# Shaping a minibinder against nicotinate phosphoribosyltransferase

Our starting design was a helical minibinder of 82 residues, which laid its second and third helices across a lysine-rich face of nicotinate phosphoribosyltransferase from Malacoplasma. Nobody measured affinity here: the structures and binding outcomes were all predictions.

The target: MLDTFKIKFKFDKSIKLKKYTTKYFIATQKVLFDENKGKNVCLRFCHFSESAIVCGVAEVISLLKFVLNKKIKKLNIKYLPDGTIAKKYEPVLIIEGDYQLFGHLENIIDGILSRRSSIATNVHNFIKETNEDKFMFMSDRNDDYLLQPYDGYAAYVGGAKKFVTEKQIEFIKTDPSVSATGTIPHALIQQFNGDIVKTLQAYKKSLPNNIVVGLIDYNNDCLGEIQKLKDANFNNLDYVRIDTSSSLVDLSLQQKNKNWKDNIELYGVNPTLIQEVRKKLDDVGYKNTKIVISSGLTLDKVKDYESKKLPVDMYGIGKSTTKINVFFTGDLIKTNGQYQAKIGRNNNIDSSIEKMQSLK

The starting binder: SEQEEIEKELIKLLKELKKALKEVKTEEEYDKAADLIEEIDDYMDAYEGDLSEEIEELLNEIEKEIVKPLSDGSFGKPMKLI

Computed backbone of the complex, before any changes:
């Protein structure tokens, strides 16, 4: 994993004008200035999930440097590095100093830690059930396009190495194990009148150095598409991708199953279809062609497919990477060197701090 | 020296920013402070020394001036004007 403190995260300069700061933190600054209070406080961030992959700490420290420049040296900062596992209530980030320097950033810090840790945790859970070589982070359209670089970074911290846009890898592309690639869309096959052979021949001609991924569900007949490729003697088929809609049963399964309409197990991408595709690929001589699946994949499905040792070489995971939400909160736990917190928010203060790293 | 010239320009820009923020009457005038902040950041990045007491005092006063127009409404828009 890269040195996350060398990553040049980017921030909107209007943060320095407090345009992203919650109004009541600005009002708090005014009161503290007027009353000459808040000269030394300790702000702690932790989450409330059973367990989470910490992500966003490097980005928050970069935010503090962006806002404070050299004044960051006035703060005592303790943290858990990105990629660390943190339990519920365990301190992830602690900032000590004059409230005026950082207290107004609390809502921005919470948001960074929450979103990045959510994505990192979801991705980690998928990779734990399979491995990084079988996981493709396809979450390029489940949220605002502006999130792609940060969601990509969070996915990388969770263990992802395979991505689908240039922006997803913006902060991580110096790691040689990271790549942004893709398959082919149904839209391309449509321009060749649904003819996968003509589509892939044109693809290879235009892009001779790219991997070739045959998207075989366009006509809802995955086995028929493989047969067409074989009949055309199509060479160098690296992958087939199965992306069958959950509302459909592939024609090959319909033909083999008398009451297919009532059999929910045959809909979409499913174990039977995957096994039939592997068998067909082998039977026609595509023994080295790998299988990518996508569409409707959940953690439970990936766990099930891996336990059954189904011949899946790559999982394309999109919206399920946002299923688990990890929420962070900041709480003041010291004032002027004395432990002091809102009732109920003073958990795990001393013993957890000894595990943390200090920013020098 | 070059570092002495950088420090002199940094102090000059900080004084300009403080004055501009004290004179802010509109959100447009406040938002224009971003240009000075960006220029100050360039000089701060080039400056290798520790911040002098004068610079630290100017930064604290600038923070007070940034807080004022946002802490009670937004640039005189009445929630609290009569």
């Amino acid at each position: 994993m890269l040195d996350t403190f060398k990553i040049k995260f980017k921030f909107d300069k209007s943060i320095k004008l407090k345009k992203y700061t919650t109004k009541y933190f600005i009002a708090t600054q005014k009161v503290l200035f007027d009353e000459n209070k808040g000269k030394n406080v300790c702000l702690r961030f932790c989450h409330f999930s059973e367990s989470a992959i910490v992500c966003g700490v490097a980005e928050v420290i970069s935010l503090l440097k962006f806002v404070l420049n050299k004044k960051i040296k006035k703060l005592n900062i303790k943290y858990l590095p990105d990629g660390t596992i943190a339990k519920k209530y365990e301190p992830v980030l602690i900032i000590e100093g004059d409230y005026q320097l950082f207290g107004h950033l609390e809502n921005i810090i919470d948001g960074i830690l929450s979103r990045r840790s959510s994505i990192a945790t979801n991705v980690h859970n998928f990779i734990k059930e399979t491995n990084e070589d079988k996981f493709m982070f396809m979450s390029d359209r489940n949220d605002d396009y502006l999130l792609q670089p940060y969601d990509g970074y969070a996915a990388y911290v969770g263990g992802a190495k395979k991505f689908v846009t240039e922006k997803q890898i913006e902060f991580i592309k110096t790691d040689p194990s990271v790549s942004a690639t893709g398959t082919i869309p149904h839209a391309l096959i449509q321009q060749f009148n649904g003819d996968i052979v003509k589509t892939l021949q044109a693809y290879k001609k235009s892009l001779p150095n790219n991997i070739v991924v045959g998207l075989i569900d366009y006509n809802n007949d995955c086995l028929g598409e493989i047969q067409k490729l074989k009949d055309a003697n199509f060479n160098n088929l690296d992958y087939v991708r199965i992306d069958t809609s959950s509302s459909l049963v592939d024609l090959s399964l319909q033909q083999k199953n008398k009451n297919w309409k009532d059999n929910i197990e045959l809909y979409g991408v499913n174990p039977t279809l995957i096994q039939e595709v592997r068998k067909k690929l082998d039977d026609v001589g595509y023994k080295n062609t790998k299988i990518v699946i996508s569409s409707g994949l959940t953690l439970d499905k990936v766990k099930d497919y891996e336990s059954k040792k189904l011949p899946v070489d790559m999982y394309g995971i999109g919206k399920s990477t946002t299923k688990i939400n990890v929420f962070f909160t900041g709480d003041l736990i010291k004032t002027n060197g004395q432990y002091q917190a809102k009732i109920g928010r003073n958990n795990n203060i001393d013993s957890s701090i000894e595990k943390m790293q200090s920013l020098k | 020296s070059e570092q002495e010239e950088i420090e002199k320009e940094l102090i000059k820009l900080l004084k300009e920013l403080k004055k501009a923020l004290k004179e802010v009457k509109t959100e447009e005038e406040y938002d224009k402070a971003a240009d000075l902040i960006e220029e100050i950041d360039d000089y701060m990045d080039a400056y290798e020394g520790d911040l002098s007491e004068e610079i630290e005092e100017l930064l604290n006063e600038i923070e007070k001036e940034i807080v004022k127009p946002l802490s009670d409404g937004s640039f005189g828009k009445p929630m609290k004007l009569i």

From helix 2, the binder's E27 and D31 formed salt bridges with target K19, E38 with K13, and D41 with K16. Further along, its D50 paired with target K73, E56 with K74, and E63 with K18. Among these charges, binder residues such as Y30, L51, L59, I66 and V67 rested against target lysines, whose long hydrocarbon stems can serve as nonpolar surface.

A script made each mutant from the best design so far, which I'll call the template.

## 1. M44→I

With M44→I, predicted binding was essentially unchanged. The methionine in helix 2 had leaned on target N69. Isoleucine reached both N69 and K70, but binder Y47 stopped packing against K70. The gain and loss may have cancelled, and the template kept its methionine.

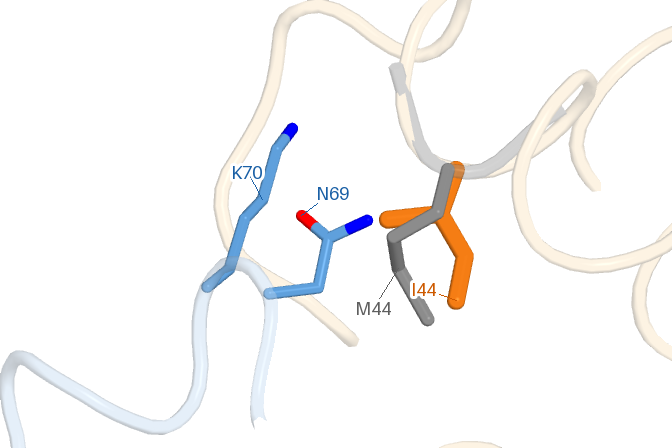
M44→I beside target N69 and K70, with the old side chain gray, the new one orange and target residues blue. Dashes in these pictures mark polar contacts in a single prediction; the text follows the consensus of the predictions, so the two can differ.

## 2. L70→R

The change L70→R sharply reduced predicted binding. In helix 3, the leucine had lain against target I26 while its backbone hydrogen-bonded to target K23. The mutant could not be placed reliably on the target. Arginine plausibly spoiled a nonpolar contact while bringing positive charge close to lysines. Leucine stayed.

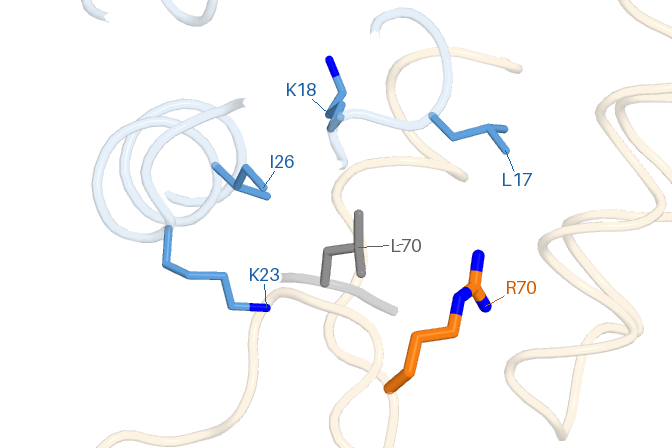
L70→R laid onto the earlier design's pose, with target L17, K18, K23 and I26.

## 3. E16→K

Predicted binding improved with E16→K. This binder position lay in helix 1, and neither glutamate nor lysine kept up any contact with the target, so the contacts did not explain the gain. An effect on the binder's own fold or charge balance was possible. This mutant became the template.

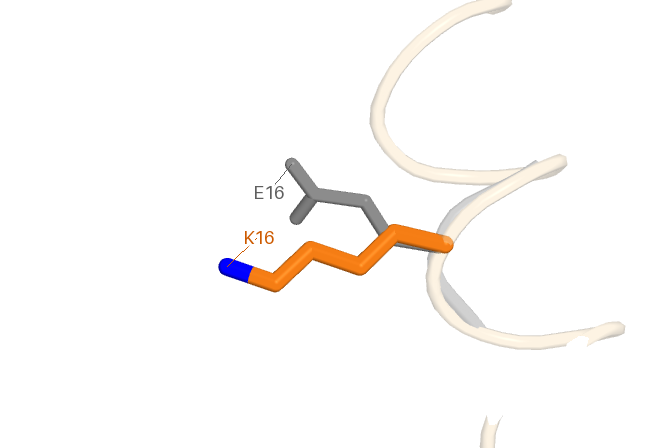
E16→K on the binder, with no target residue near enough to draw.

## 4. D31→S

For D31→S, predicted binding was reduced. The aspartate in helix 2 had made a salt bridge with target K19, whereas serine only grazed target L17 and K19. A small, neutral hydroxyl apparently could not stand in for the negative charge, and the change was dropped.

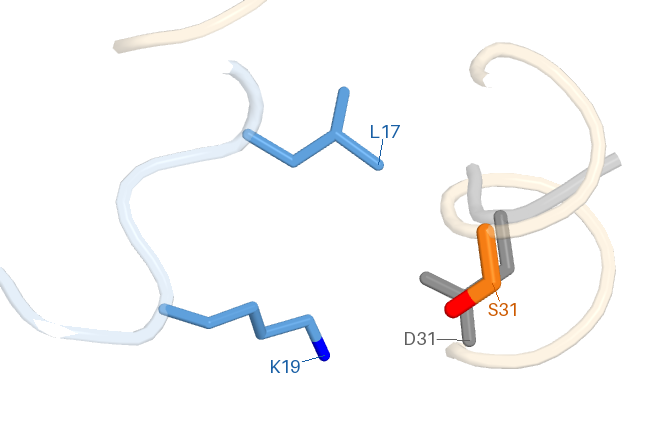
D31→S with target L17 and K19.

## 5. L51→Q

L51→Q brought a large reduction in predicted binding. The leucine, in the loop between helices 2 and 3, had nestled against target K70; with glutamine, no dependable arrangement of the complex emerged. A polar amide may have been a poor substitute for leucine's hydrocarbon surface. The template remained as it was.

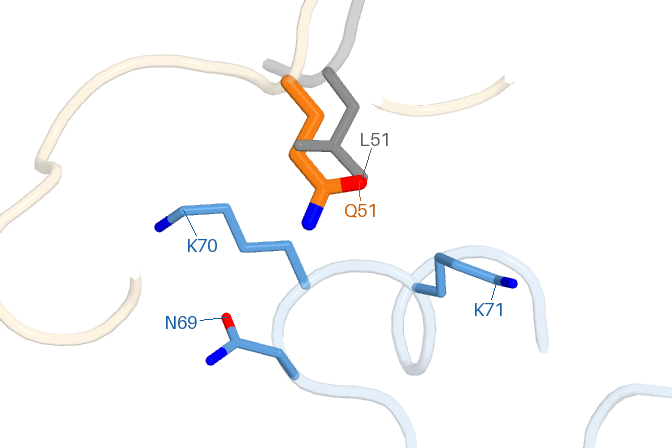
L51→Q near target N69, K70 and K71.

## 6. L51→I

At the same position, L51→I reduced predicted binding, though less severely. Isoleucine lay against target K70 just as leucine had, so no missing partner explained the loss. Taken with the glutamine result, this suggested that leucine's shape mattered as well as its nonpolar character, since isoleucine branches closer to the backbone. Leucine was retained.

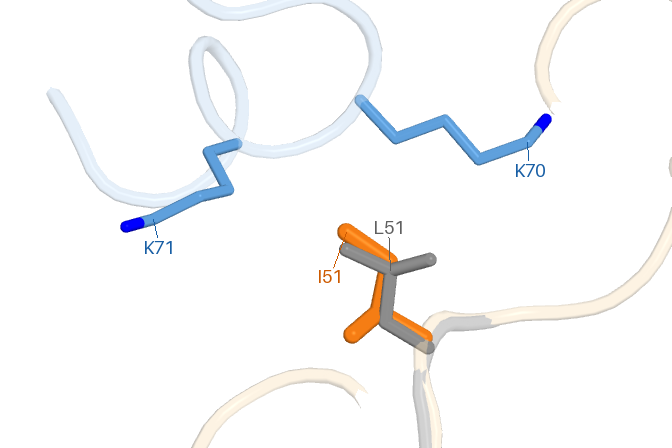
L51→I beside target K70 and K71.

## 7. D41→G

With D41→G, predicted binding was greatly reduced. The aspartate had tied helix 2 to target K16 through a salt bridge, and the mutant's placement was too uncertain to read contacts from. Glycine removes the charge and also tends to loosen helices, so either effect could have contributed. The aspartate stayed.

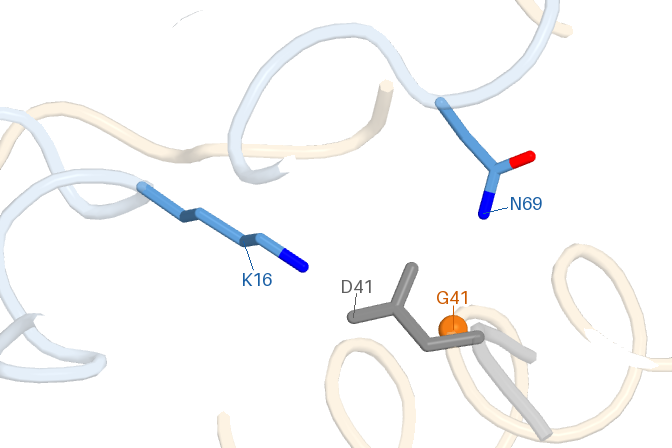
D41→G overlaid on the earlier design's pose, with target K16 and N69.

## 8. E63→Y

The E63→Y mutant showed steeply reduced predicted binding. From helix 3, the glutamate had formed a salt bridge with target K18, hydrogen-bonded to Q29 and pressed against F33. Tyrosine left no trustworthy model of the complex. You might expect a ring to suit F33, but the lost charge and added bulk probably outweighed any such benefit. The change was discarded.

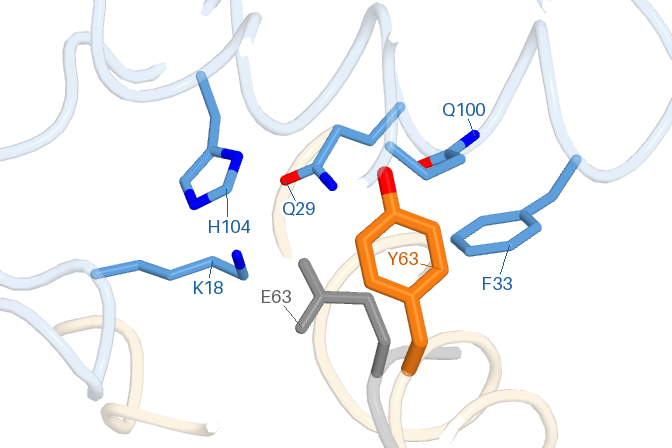
E63→Y placed on the earlier design's pose, among target K18, Q29, F33, Q100 and H104.

## 9. I66→D

Predicted binding was heavily reduced by I66→D. The isoleucine in helix 3 had rested against target K18, and the aspartate mutant found no convincing position on the target. An acid near a lysine sounds attractive, but binder E63 already paired with K18. This position seemed to need nonpolar bulk, and aspartate also favors helices less. The template kept isoleucine.

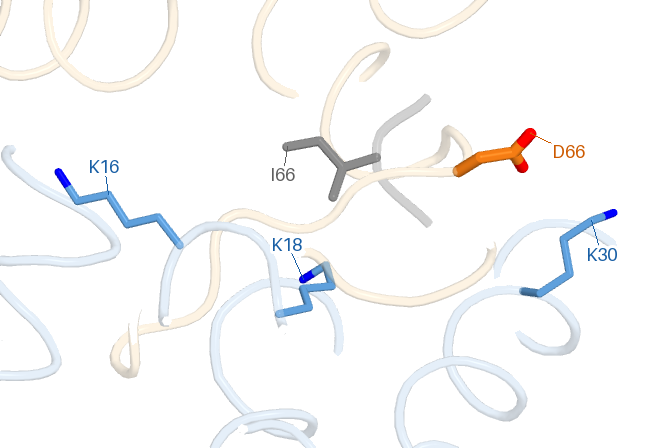
I66→D superimposed on the earlier design's pose, with target K16, K18 and K30.

## 10. G49→E

G49→E improved predicted binding. In the loop after helix 2, glycine and glutamate alike only brushed target K70, and binder M44 lost a contact it had made with K70 in the template. The contacts therefore gave no clear reason. Extra negative charge facing a positive surface may have helped, as may a less flexible loop. E49 joined K16 in the new template.

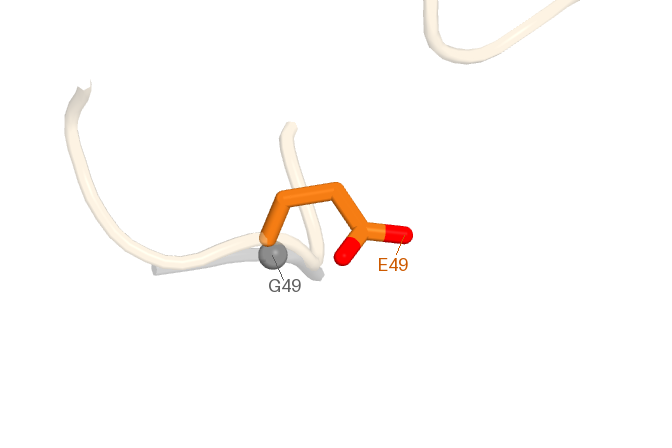
G49→E on the binder, with no target residue within drawing distance.

## 11. P69→A + S71→T

Together, P69→A + S71→T improved predicted binding. Both sat near the end of helix 3. Position 69 had no lasting target contact before or after. Serine at 71 had touched target I26 and K30, while threonine kept only K30.

Elsewhere, binder I37 gained packing against target L17, M44 against K70, and V67 against F33, while the backbones of binder L70 and G73 lost their hydrogen bonds to target K23. Removing proline may have let the helix settle differently, but neither change was tested alone, so neither could claim the credit. Both entered the template.

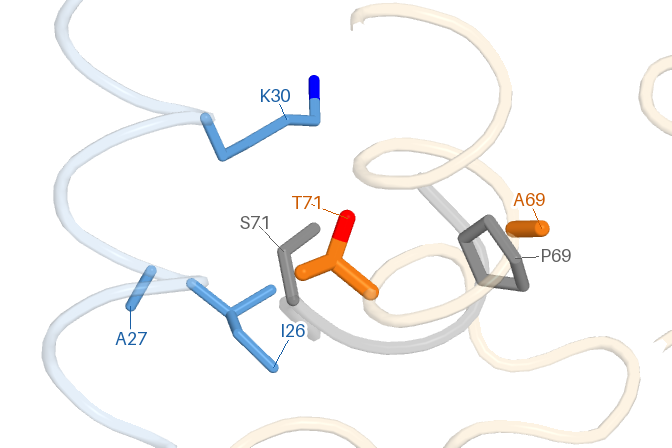
P69→A + S71→T with target I26, A27 and K30.

## 12. L14→A

L14→A left predicted binding about the same. Neither side chain at this helix 1 position consistently reached the target. In helix 2, binder A34 picked up a contact with target L17 as I37 lost it, and binder D41 gained a hydrogen bond to target N69. These shifts brought no clear benefit, and the change was not carried forward.

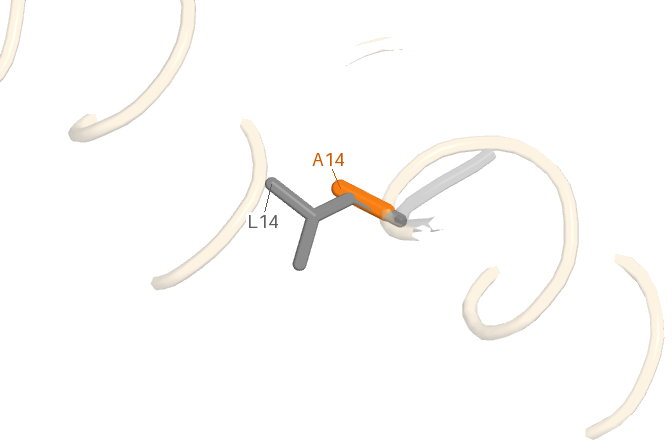
L14→A on the binder, with no target residue close enough to show.

## 13. L51→Q

Made again on the updated template, L51→Q reduced predicted binding. This time the loop glutamine kept leucine's contact with target K70, and binder N60 gained a hydrogen bond to target K71. The loss was milder than before, perhaps because the intervening changes made the design more tolerant. Leucine still appeared the better fit and was kept.

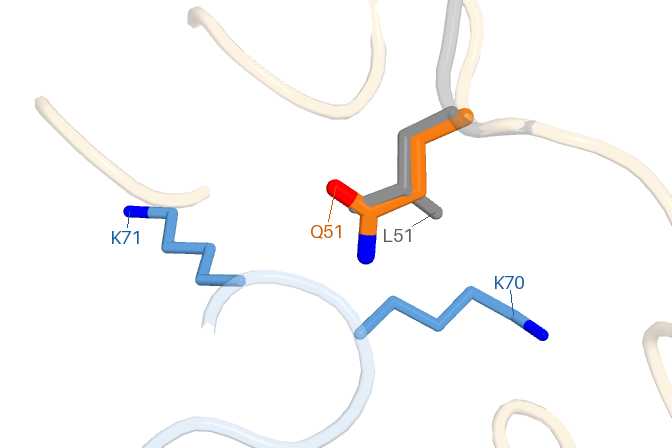
L51→Q alongside target K70 and K71.

## The resulting design

The best design was mutant 11, carrying E16→K + G49→E + P69→A + S71→T. Its predicted binding was greatly improved over the start, and its interface was modelled with confidence.

Its sequence: SEQEEIEKELIKLLKKLKKALKEVKTEEEYDKAADLIEEIDDYMDAYEEDLSEEIEELLNEIEKEIVKALTDGSFGKPMKLI

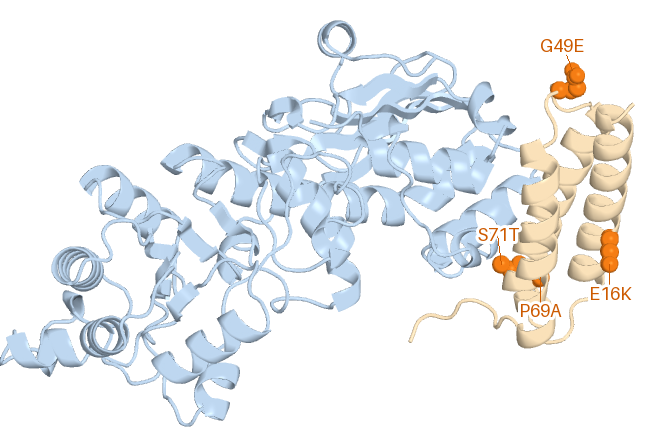
The whole final complex, with the target pale blue, the binder pale orange and side chains that differ from the start as orange spheres.

## What this target wanted

The predictions favored acids facing the target's lysines: binder D31 for target K19, D41 for K16, and E63 for K18. Binder E27, E38, D50 and E56 also formed salt bridges, though they were never varied.

They also favored well-fitted nonpolar side chains: binder L51 against target K70, I66 against K18, and L70 against I26 and K18. Binder Y30, I37, L59 and V67 added untested packing, and position 44 accepted methionine or isoleucine.

The predicted gains came at or beyond the interface's edge, with lysine at binder position 16, glutamate at 49, and alanine at 69 together with threonine at 71. What the predictions argued against was removing the tested salt-bridging acids, putting polar or charged groups at binder positions 51, 66 or 70, and even exchanging L51 for isoleucine.